A phenylalanine on a loop of MgrA, an HTH-type transcriptional regulator from Actinomycetes, marks this binding site. With a neighboring proline and nearby alanines it forms a nonpolar patch, flanked by helices bearing arginines and a lysine. The binder is a helical miniprotein of 75 residues. All structures and outcomes here are computed, and none is confirmed by experiment.

Target sequence: MTAQPATPPLSAAQDNPLSWAVFTLARSHRALAASLLAPLGLFPGQELMLFQLWDCDGRSQKELGDLQKLDHSTVAKSVQRLERAGLVTRSRSSEDGRVTLVHLTHKGRALEQPVRAAWAELEERTAHSLSADQREVFATTAARLLAAIEATPPAPLLLNSVEASE

Starting binder sequence: MTKDEVEDAIMEVVFYAMKGEYEKAREKKDEFAKELRASHTNEKFIKAALDFAENGIQAGYFSESEMYKLVDKFL

Computed backbone of the complex, before any changes:
């Protein structure tokens, strides 16, 4: 059984130290984020859509989906869940019936400061032992890795062997 | 169970696992399984939903889009 806390064998960590570091860091970072967001009634990931609305209220569902690289049905469901929670409302543009606009409610606006505080605590607890320069190097390096992964489409054989589910 | 109820249950199971509360995650998965069997006769769905939740426990995360695809396929 893959016991997920996904603790790969030690030799795999030695043989592939970058992948091991990314995996284990991401798992712990995600756990911390979940603990900080739970008192606010948010599952990890929901705050990402709210950040976009706090930056610019009234974005279309399409814009929100594009910014988060979500397909149409996924962003629609995600917004619907935020609406059910009372955090946003949806309205349809009368000028283009295919455009759905998303606006924060008062409750959704009220979450901005607590969520930003939770993210600030996440940042500090994650990186308090690092200098400002080390934090910048890490963030820059991680962004380069992400861009490289996203720019390189998986080879058909590699994709089939690595991401066979679905 | 409705689509929303199934999605909420999966999210709750995985949320406990994300926090490292694995005993609670398993307890919630057992409650989810009991509810599914009491209210739904499609064995393929029951297996798929419980496998998805179990994979989420093991990974400590889940793909929201994959959850929606699973639920939409069967409900």

Every swap is made in the binder, on the working design, meaning the best so far.

The first design changes glutamine 58 to methionine and serine 65 to tyrosine. Gln58 makes a backbone hydrogen bond with the target's Arg27, and Ser65 rests against its Thr74. As modelled, the pair is a loss for binding. No reliable pose emerges, so contacts cannot explain the result, and the starting design stays.

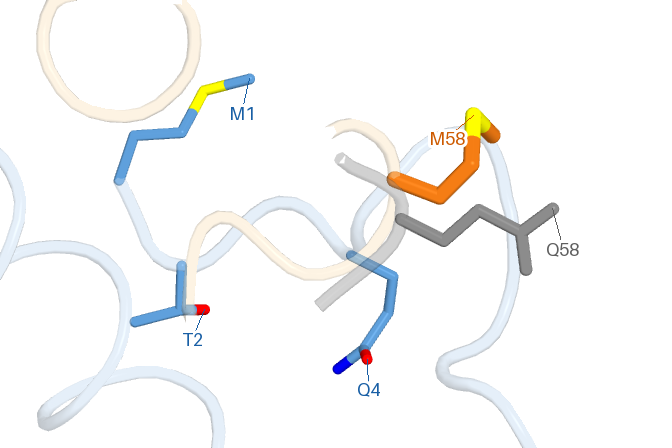
Glutamine 58 to methionine, with the old side chain in gray, the new one in orange and the target's Met1, Thr2 and Gln4 in blue. Only one of the repeated predictions is pictured each time, with dashes for its possible hydrogen bonds; some don't hold up in repeat predictions, and the text doesn't count them.

Next come glutamine 58 to lysine and glutamate 7 to arginine. Gln58 has its bond to Arg27, while Glu7, on the binder's first helix, forms salt bridges with the target's Lys77 and Arg81. Following these swaps, the target is predicted to be bound far worse. The placement is uncertain, but both swaps add positive charge near basic target residues, so repulsion is plausible.

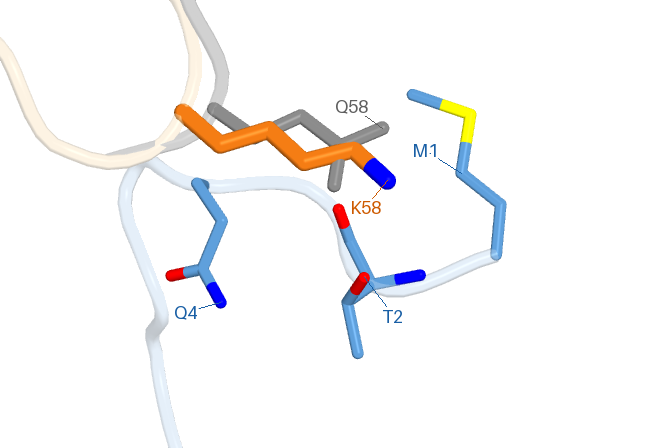
Glutamine 58 to lysine, laid onto the earlier pose, with the target's Met1, Thr2 and Gln4.

Another design takes methionine 11 to glutamate and tyrosine 22 to lysine. Met11 lies against the target's Phe43, and Tyr22, on the second helix, only grazes its Arg27. The computed verdict is a loss. There is no trustworthy pose, though a carboxylate is probably a poor replacement for a nonpolar chain beside an aromatic ring.

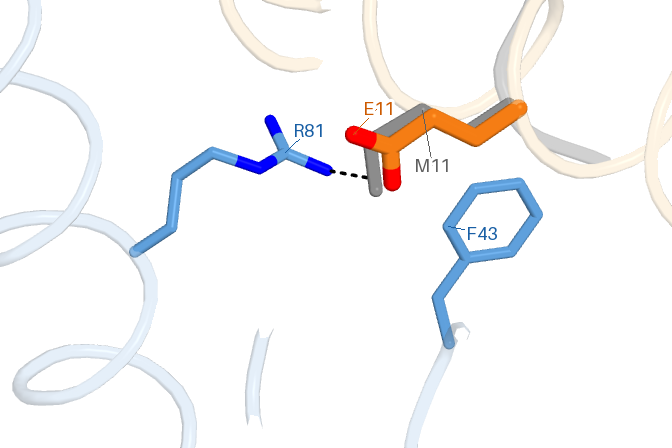
Methionine 11 to glutamate, with the target's Phe43 and Arg81.

Phenylalanine 15 to methionine is paired with alanine 59 to glutamate. Phe15 covers the target's Ala34, Ala38, Phe43 and Pro44, and Ala59, on the third helix, hydrogen-bonds to Arg27 through the backbone. The pair is expected to improve binding, and this becomes the working design. The pose shifts: Met15 settles on Ala38, Gly41 and Phe43, and Glu59 forms a salt bridge with Arg27. The binder's Met18 and Phe62 now reach Phe43 and its Lys19 reaches Ala38, while Gln58 loses its bond. Flexible packing and a matched charge may both help, but their shares cannot be separated.

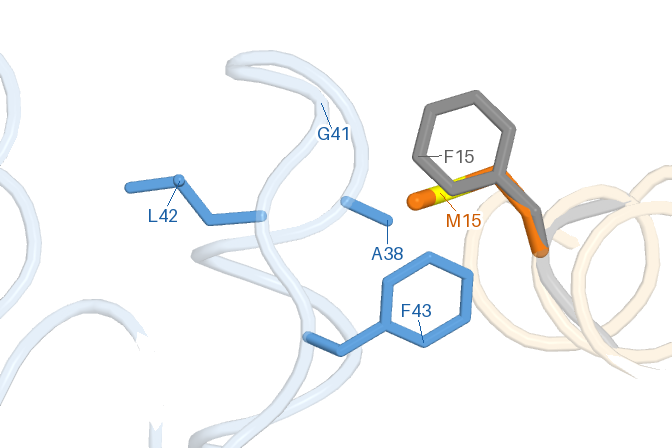
Phenylalanine 15 to methionine, with the old binder laid onto the new pose beside the target's Ala38, Gly41, Leu42 and Phe43.

On the fourth helix, glutamate 64 goes to glycine and methionine 67 to leucine. Glu64 hydrogen-bonds to the target's Ser78, whereas Met67 has no lasting contact. The predictions read as a gain for binding, and both swaps carry forward. Neither new residue holds onto the target. The binder's Asp4 gains a salt bridge with Lys77, but Met18 leaves Phe43, and Tyr68 loses Thr74 and its hydrogen bond to Arg81. These contacts do not readily explain the gain.

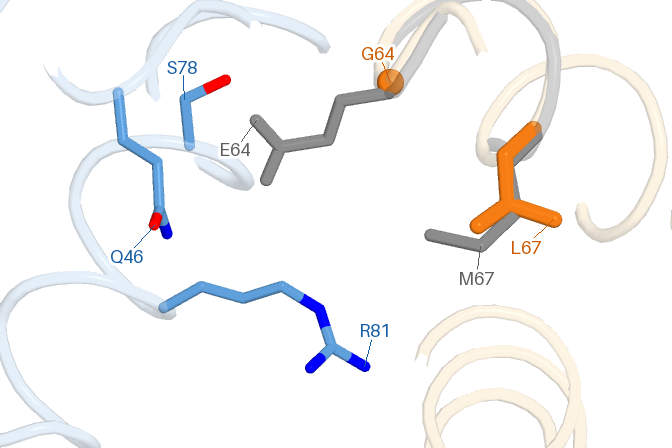
Glutamate 64 to glycine and methionine 67 to leucine, with the target's Gln46, Ser78 and Arg81.

The next swaps are methionine 18 to glutamine and lysine 69 to arginine. Met18 spans the target's Ala34, Ala38 and Pro44, and Lys69 just brushes its Asp71. With these changes, the target should be bound far worse, by prediction, than by the working design. Gln18 keeps only Ala34, and Arg69 finds no steady partner. Reduced coverage of the nonpolar patch is a likely cause.

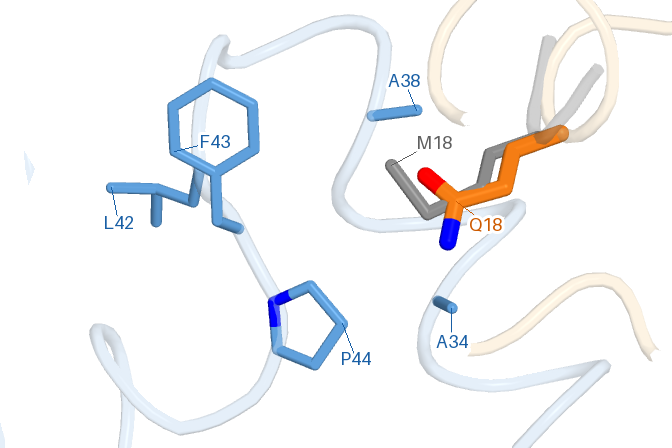
Methionine 18 to glutamine, with the target's Ala34, Ala38, Leu42, Phe43 and Pro44.

Methionine 11 to threonine comes with methionine 18 to phenylalanine. Met11 touches the target's Phe43 and Arg81, and Met18 its Ala34, Ala38 and Pro44. The modelled verdict is a large loss. Thr11 retains only Phe43, and Phe18 only Ala34. The binder's Tyr61 and Phe62 come off Pro44, although Met15 gains Leu42 and Tyr68 regains its bond to Arg81. Since glutamine and phenylalanine give up the same contacts, position 18 may depend on methionine's shape as well as its nonpolar character.

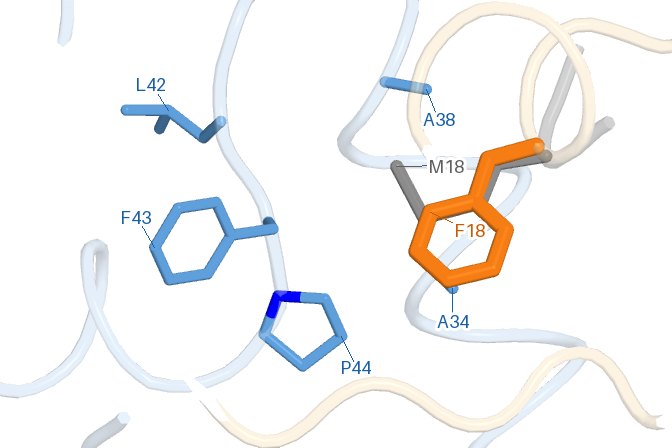
Methionine 18 to phenylalanine, with the target's Ala34, Ala38, Leu42, Phe43 and Pro44.

A further design changes glutamate 7 to aspartate and lysine 19 to valine. Glu7 bridges the target's Lys77 and Arg81, and Lys19 leans on its Ala38. The pair is expected to weaken binding greatly, and it yields no dependable pose. Aspartate keeps the charge but may fall short of its partners, while valine is generally less at home in a helix.

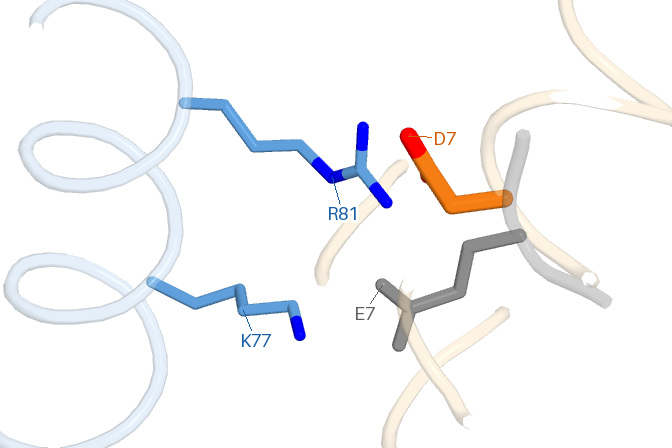
Glutamate 7 to aspartate, laid onto the earlier pose, with the target's Lys77 and Arg81.

Glutamate 7 to glutamine is then combined with methionine 18 to glutamine. The old residues pair with the target's Lys77 and Arg81 and cover its Ala34, Ala38 and Pro44, respectively. As computed, this is a heavy loss for binding, again without a settled pose. Gln7 has glutamate's length without its charge, but Gln18 has already appeared in a poor design and could account for the drop.

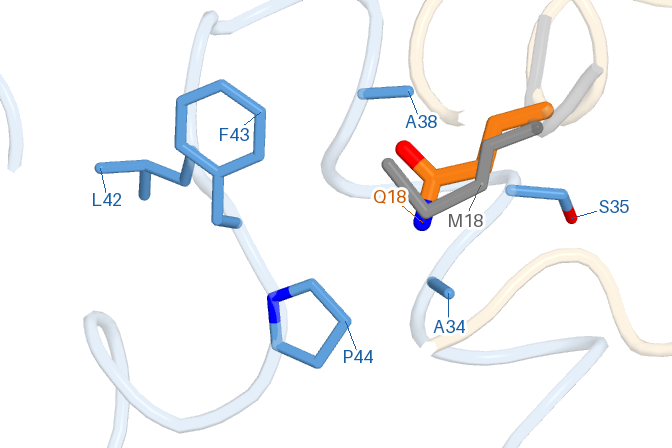
Methionine 18 to glutamine, laid onto the earlier pose, with the target's Ala34, Ser35, Ala38, Leu42, Phe43 and Pro44.

The following design takes tyrosine 22 to lysine and glycine 64 to methionine. Neither old residue keeps steady contact with the target. After these swaps, the target is predicted to be bound better, and this becomes the working design. Met64 packs against the target's Phe43, and the binder's Met18 returns to that ring, while Lys22 stays clear. Fuller enclosure of Phe43 is the likeliest reason, though neither swap is tested alone. Lys22 is evidently tolerated here, which points to Glu11 in the earlier loss.

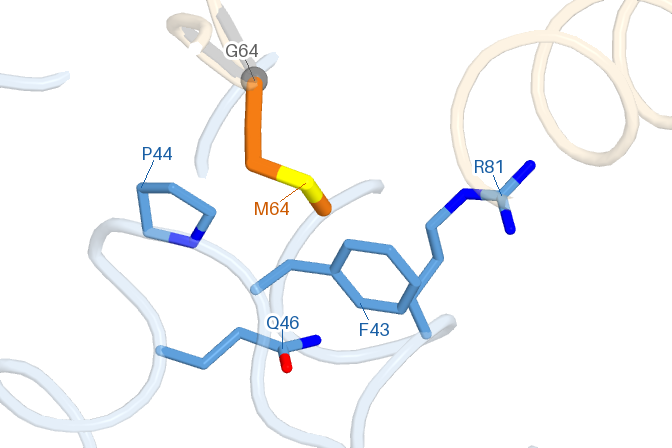
Glycine 64 to methionine, with the target's Phe43, Pro44, Gln46 and Arg81.

Methionine 11 to lysine is tried with glycine 60 to aspartate. Met11 contacts the target's Phe43 and Arg81, and Gly60, in a binder loop, skims its Ala31 and Ala34. The predicted verdict is a large loss, with no reliable pose. Both swaps would put charge beside nonpolar surface, and Lys11 might also repel Arg81.

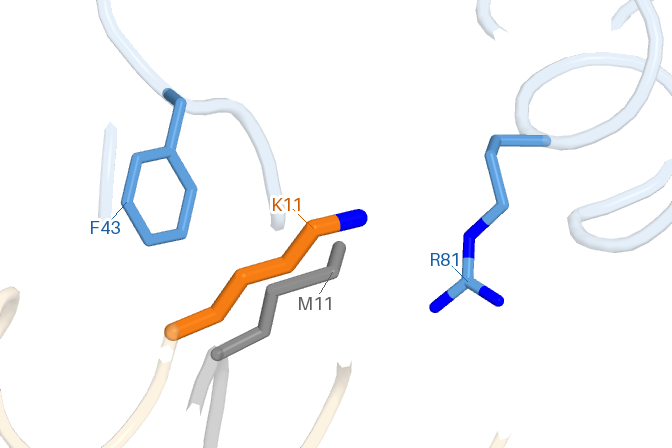
Methionine 11 to lysine, with the target's Phe43 and Arg81.

Next, glycine 60 goes to alanine and methionine 64 to leucine. Gly60 lies lightly by the target's Ala31 and Ala34, and Met64 sits on its Phe43. These swaps are expected to weaken binding sharply. Ala60 touches as lightly as before, and Leu64 keeps Phe43 and adds Gln46, but the binder's Phe62 loses Pro44. The loop may need glycine's backbone freedom, or branched leucine may fit less well. The contacts do not settle which.

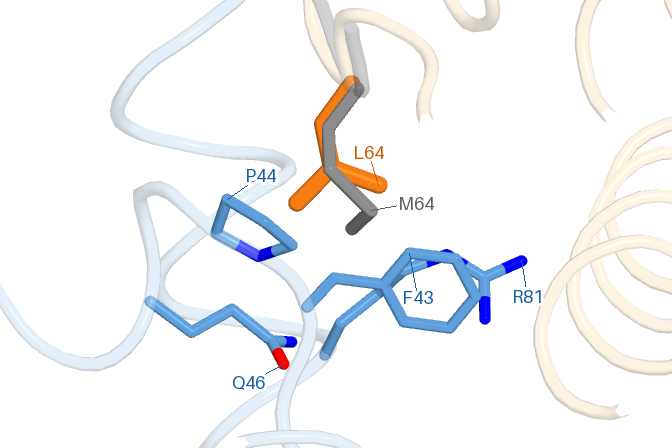
Methionine 64 to leucine, with the target's Phe43, Pro44, Gln46 and Arg81.

Lysine 19 to leucine accompanies tyrosine 61 to asparagine. Lys19 rests on the target's Ala38, and Tyr61, in the binder loop, on its Arg30 and Pro44. The model makes this a large loss for binding. The pose shifts, putting Leu19 on Ala34 and Ser35, while Asn61 hydrogen-bonds to Arg30 and no longer reaches Pro44. The binder's Phe62 also leaves Pro44, and Met15 leaves Gly41. New contacts from Asp4 to Arg84 and from Met18 to Arg30 apparently cannot offset the looser hold on the target's loop.

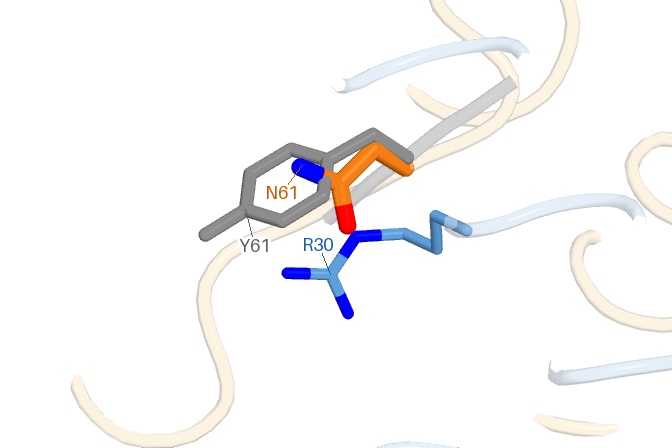
Tyrosine 61 to asparagine, with the old binder laid onto the new pose beside the target's Arg30.

Another design combines methionine 11 to isoleucine with lysine 19 to leucine. Met11 spans the target's Phe43 and Arg81, and Lys19 meets its Ala38. Following this pair, predicted binding is far worse than for the working design. Ile11 keeps only Phe43, and Leu19 touches Ala38 and Pro39. The binder's Met18 and Phe62 both lose Phe43, suggesting that these branched side chains disturb the fit around the ring despite being nonpolar.

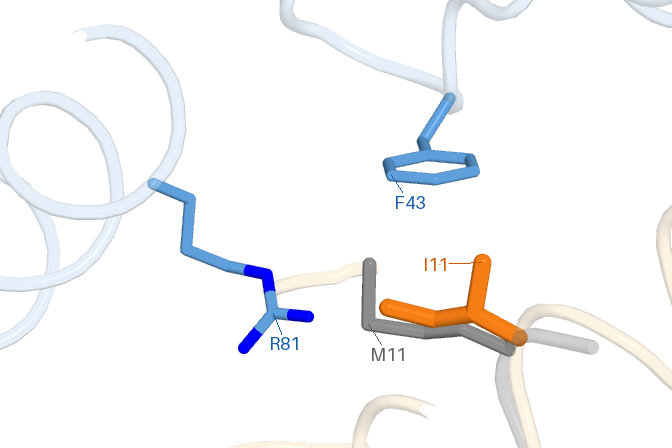
Methionine 11 to isoleucine, with the target's Phe43 and Arg81.

Methionine 11 to tyrosine is paired with glutamate 59 to lysine. Met11 lies on the target's Phe43 and Arg81, and Glu59 bridges to its Arg27. The computed verdict is a steep loss. Tyr11 keeps both partners and hydrogen-bonds to Gln46, while Lys59 merely rests against Arg27, a like charge. The binder's Val14 gains Phe43 and Tyr61 gains Ala31, but Met18, Tyr61 and Phe62 all leave Pro44. The missing salt bridge and the lost proline packing could each be responsible.

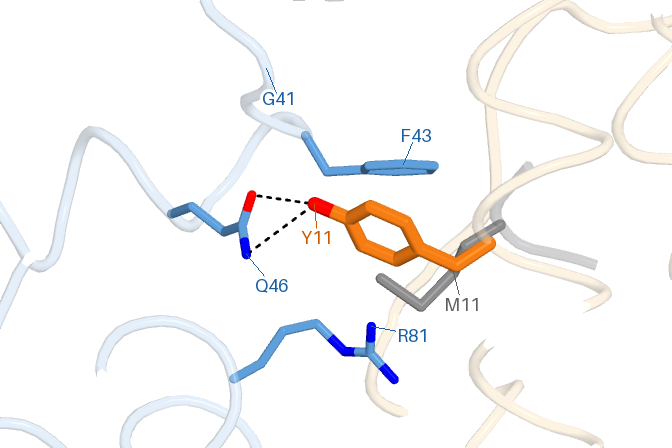
Methionine 11 to tyrosine, with the target's Gly41, Phe43, Gln46 and Arg81.

Glutamate 59 to valine comes with tyrosine 61 to phenylalanine. Glu59 pairs with the target's Arg27, and Tyr61 covers its Arg30 and Pro44. The swaps are expected to weaken binding greatly. Val59 touches Arg27 but cannot form a salt bridge, and Phe61 sits on Arg30 and Ala31. The binder's Val14 again gains Phe43, while Met18 and Phe62 lose Pro44. The resemblance to the previous design suggests that Glu59 helps hold the binder in register.

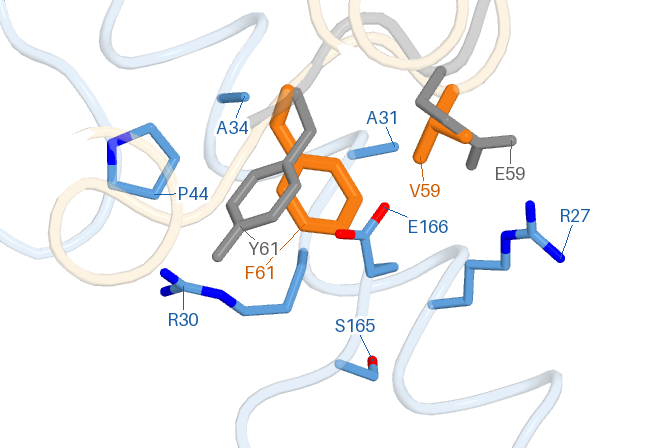
Tyrosine 61 to phenylalanine and glutamate 59 to valine, with the target's Arg27, Arg30, Ala31, Ala34, Pro44, Ser165 and Glu166.

The best design overall is the one that introduced Lys22 and Met64, and it also carries Met15, Glu59 and Leu67. Its predicted binding is far better than the starting design's, and its interface is modelled with confidence.

Final binder sequence: MTKDEVEDAIMEVVMYAMKGEKEKAREKKDEFAKELRASHTNEKFIKAALDFAENGIQEGYFSMSELYKLVDKFL

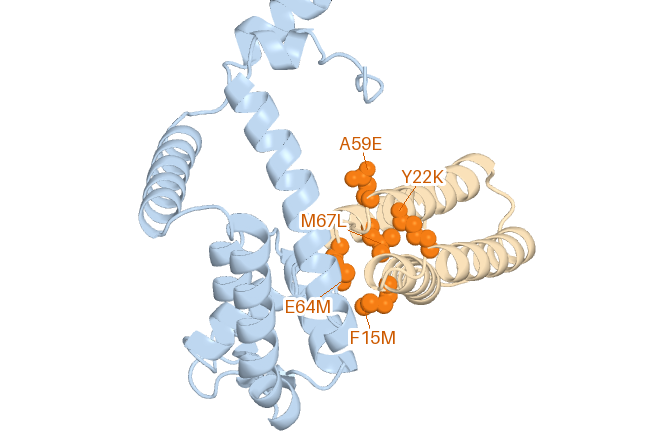
The final complex, with the target in pale blue, the binder in pale orange and the side chains that differ from the start as orange spheres.

The predictions favor a binder that surrounds the target's Phe43 with flexible, unbranched nonpolar side chains, here methionines at 11, 15, 18 and 64, helped by Phe62. They also favor keeping the target's Pro44 covered by the binder's Met18, Tyr61 and Phe62, since that packing slips in many of the poorer designs. At the edges, acidic residues suit the basic target: the binder's Asp4, Glu7 and Asp8 face Lys77, Arg81 and Arg84, and Glu59 faces Arg27. The binder's Tyr68 adds packing against Lys77 and Arg81.

Because the swaps come in pairs, lessons about single positions remain inferences. On that footing, the predictions argue against shortening or neutralizing Glu7, removing the acid at 59, or adding positive charge opposite the arginines. They also disfavor replacing Met11 or Met18 with polar, branched or aromatic residues, trading Lys19 for a branched nonpolar one, and altering Gly60 or Tyr61 in the binder's loop.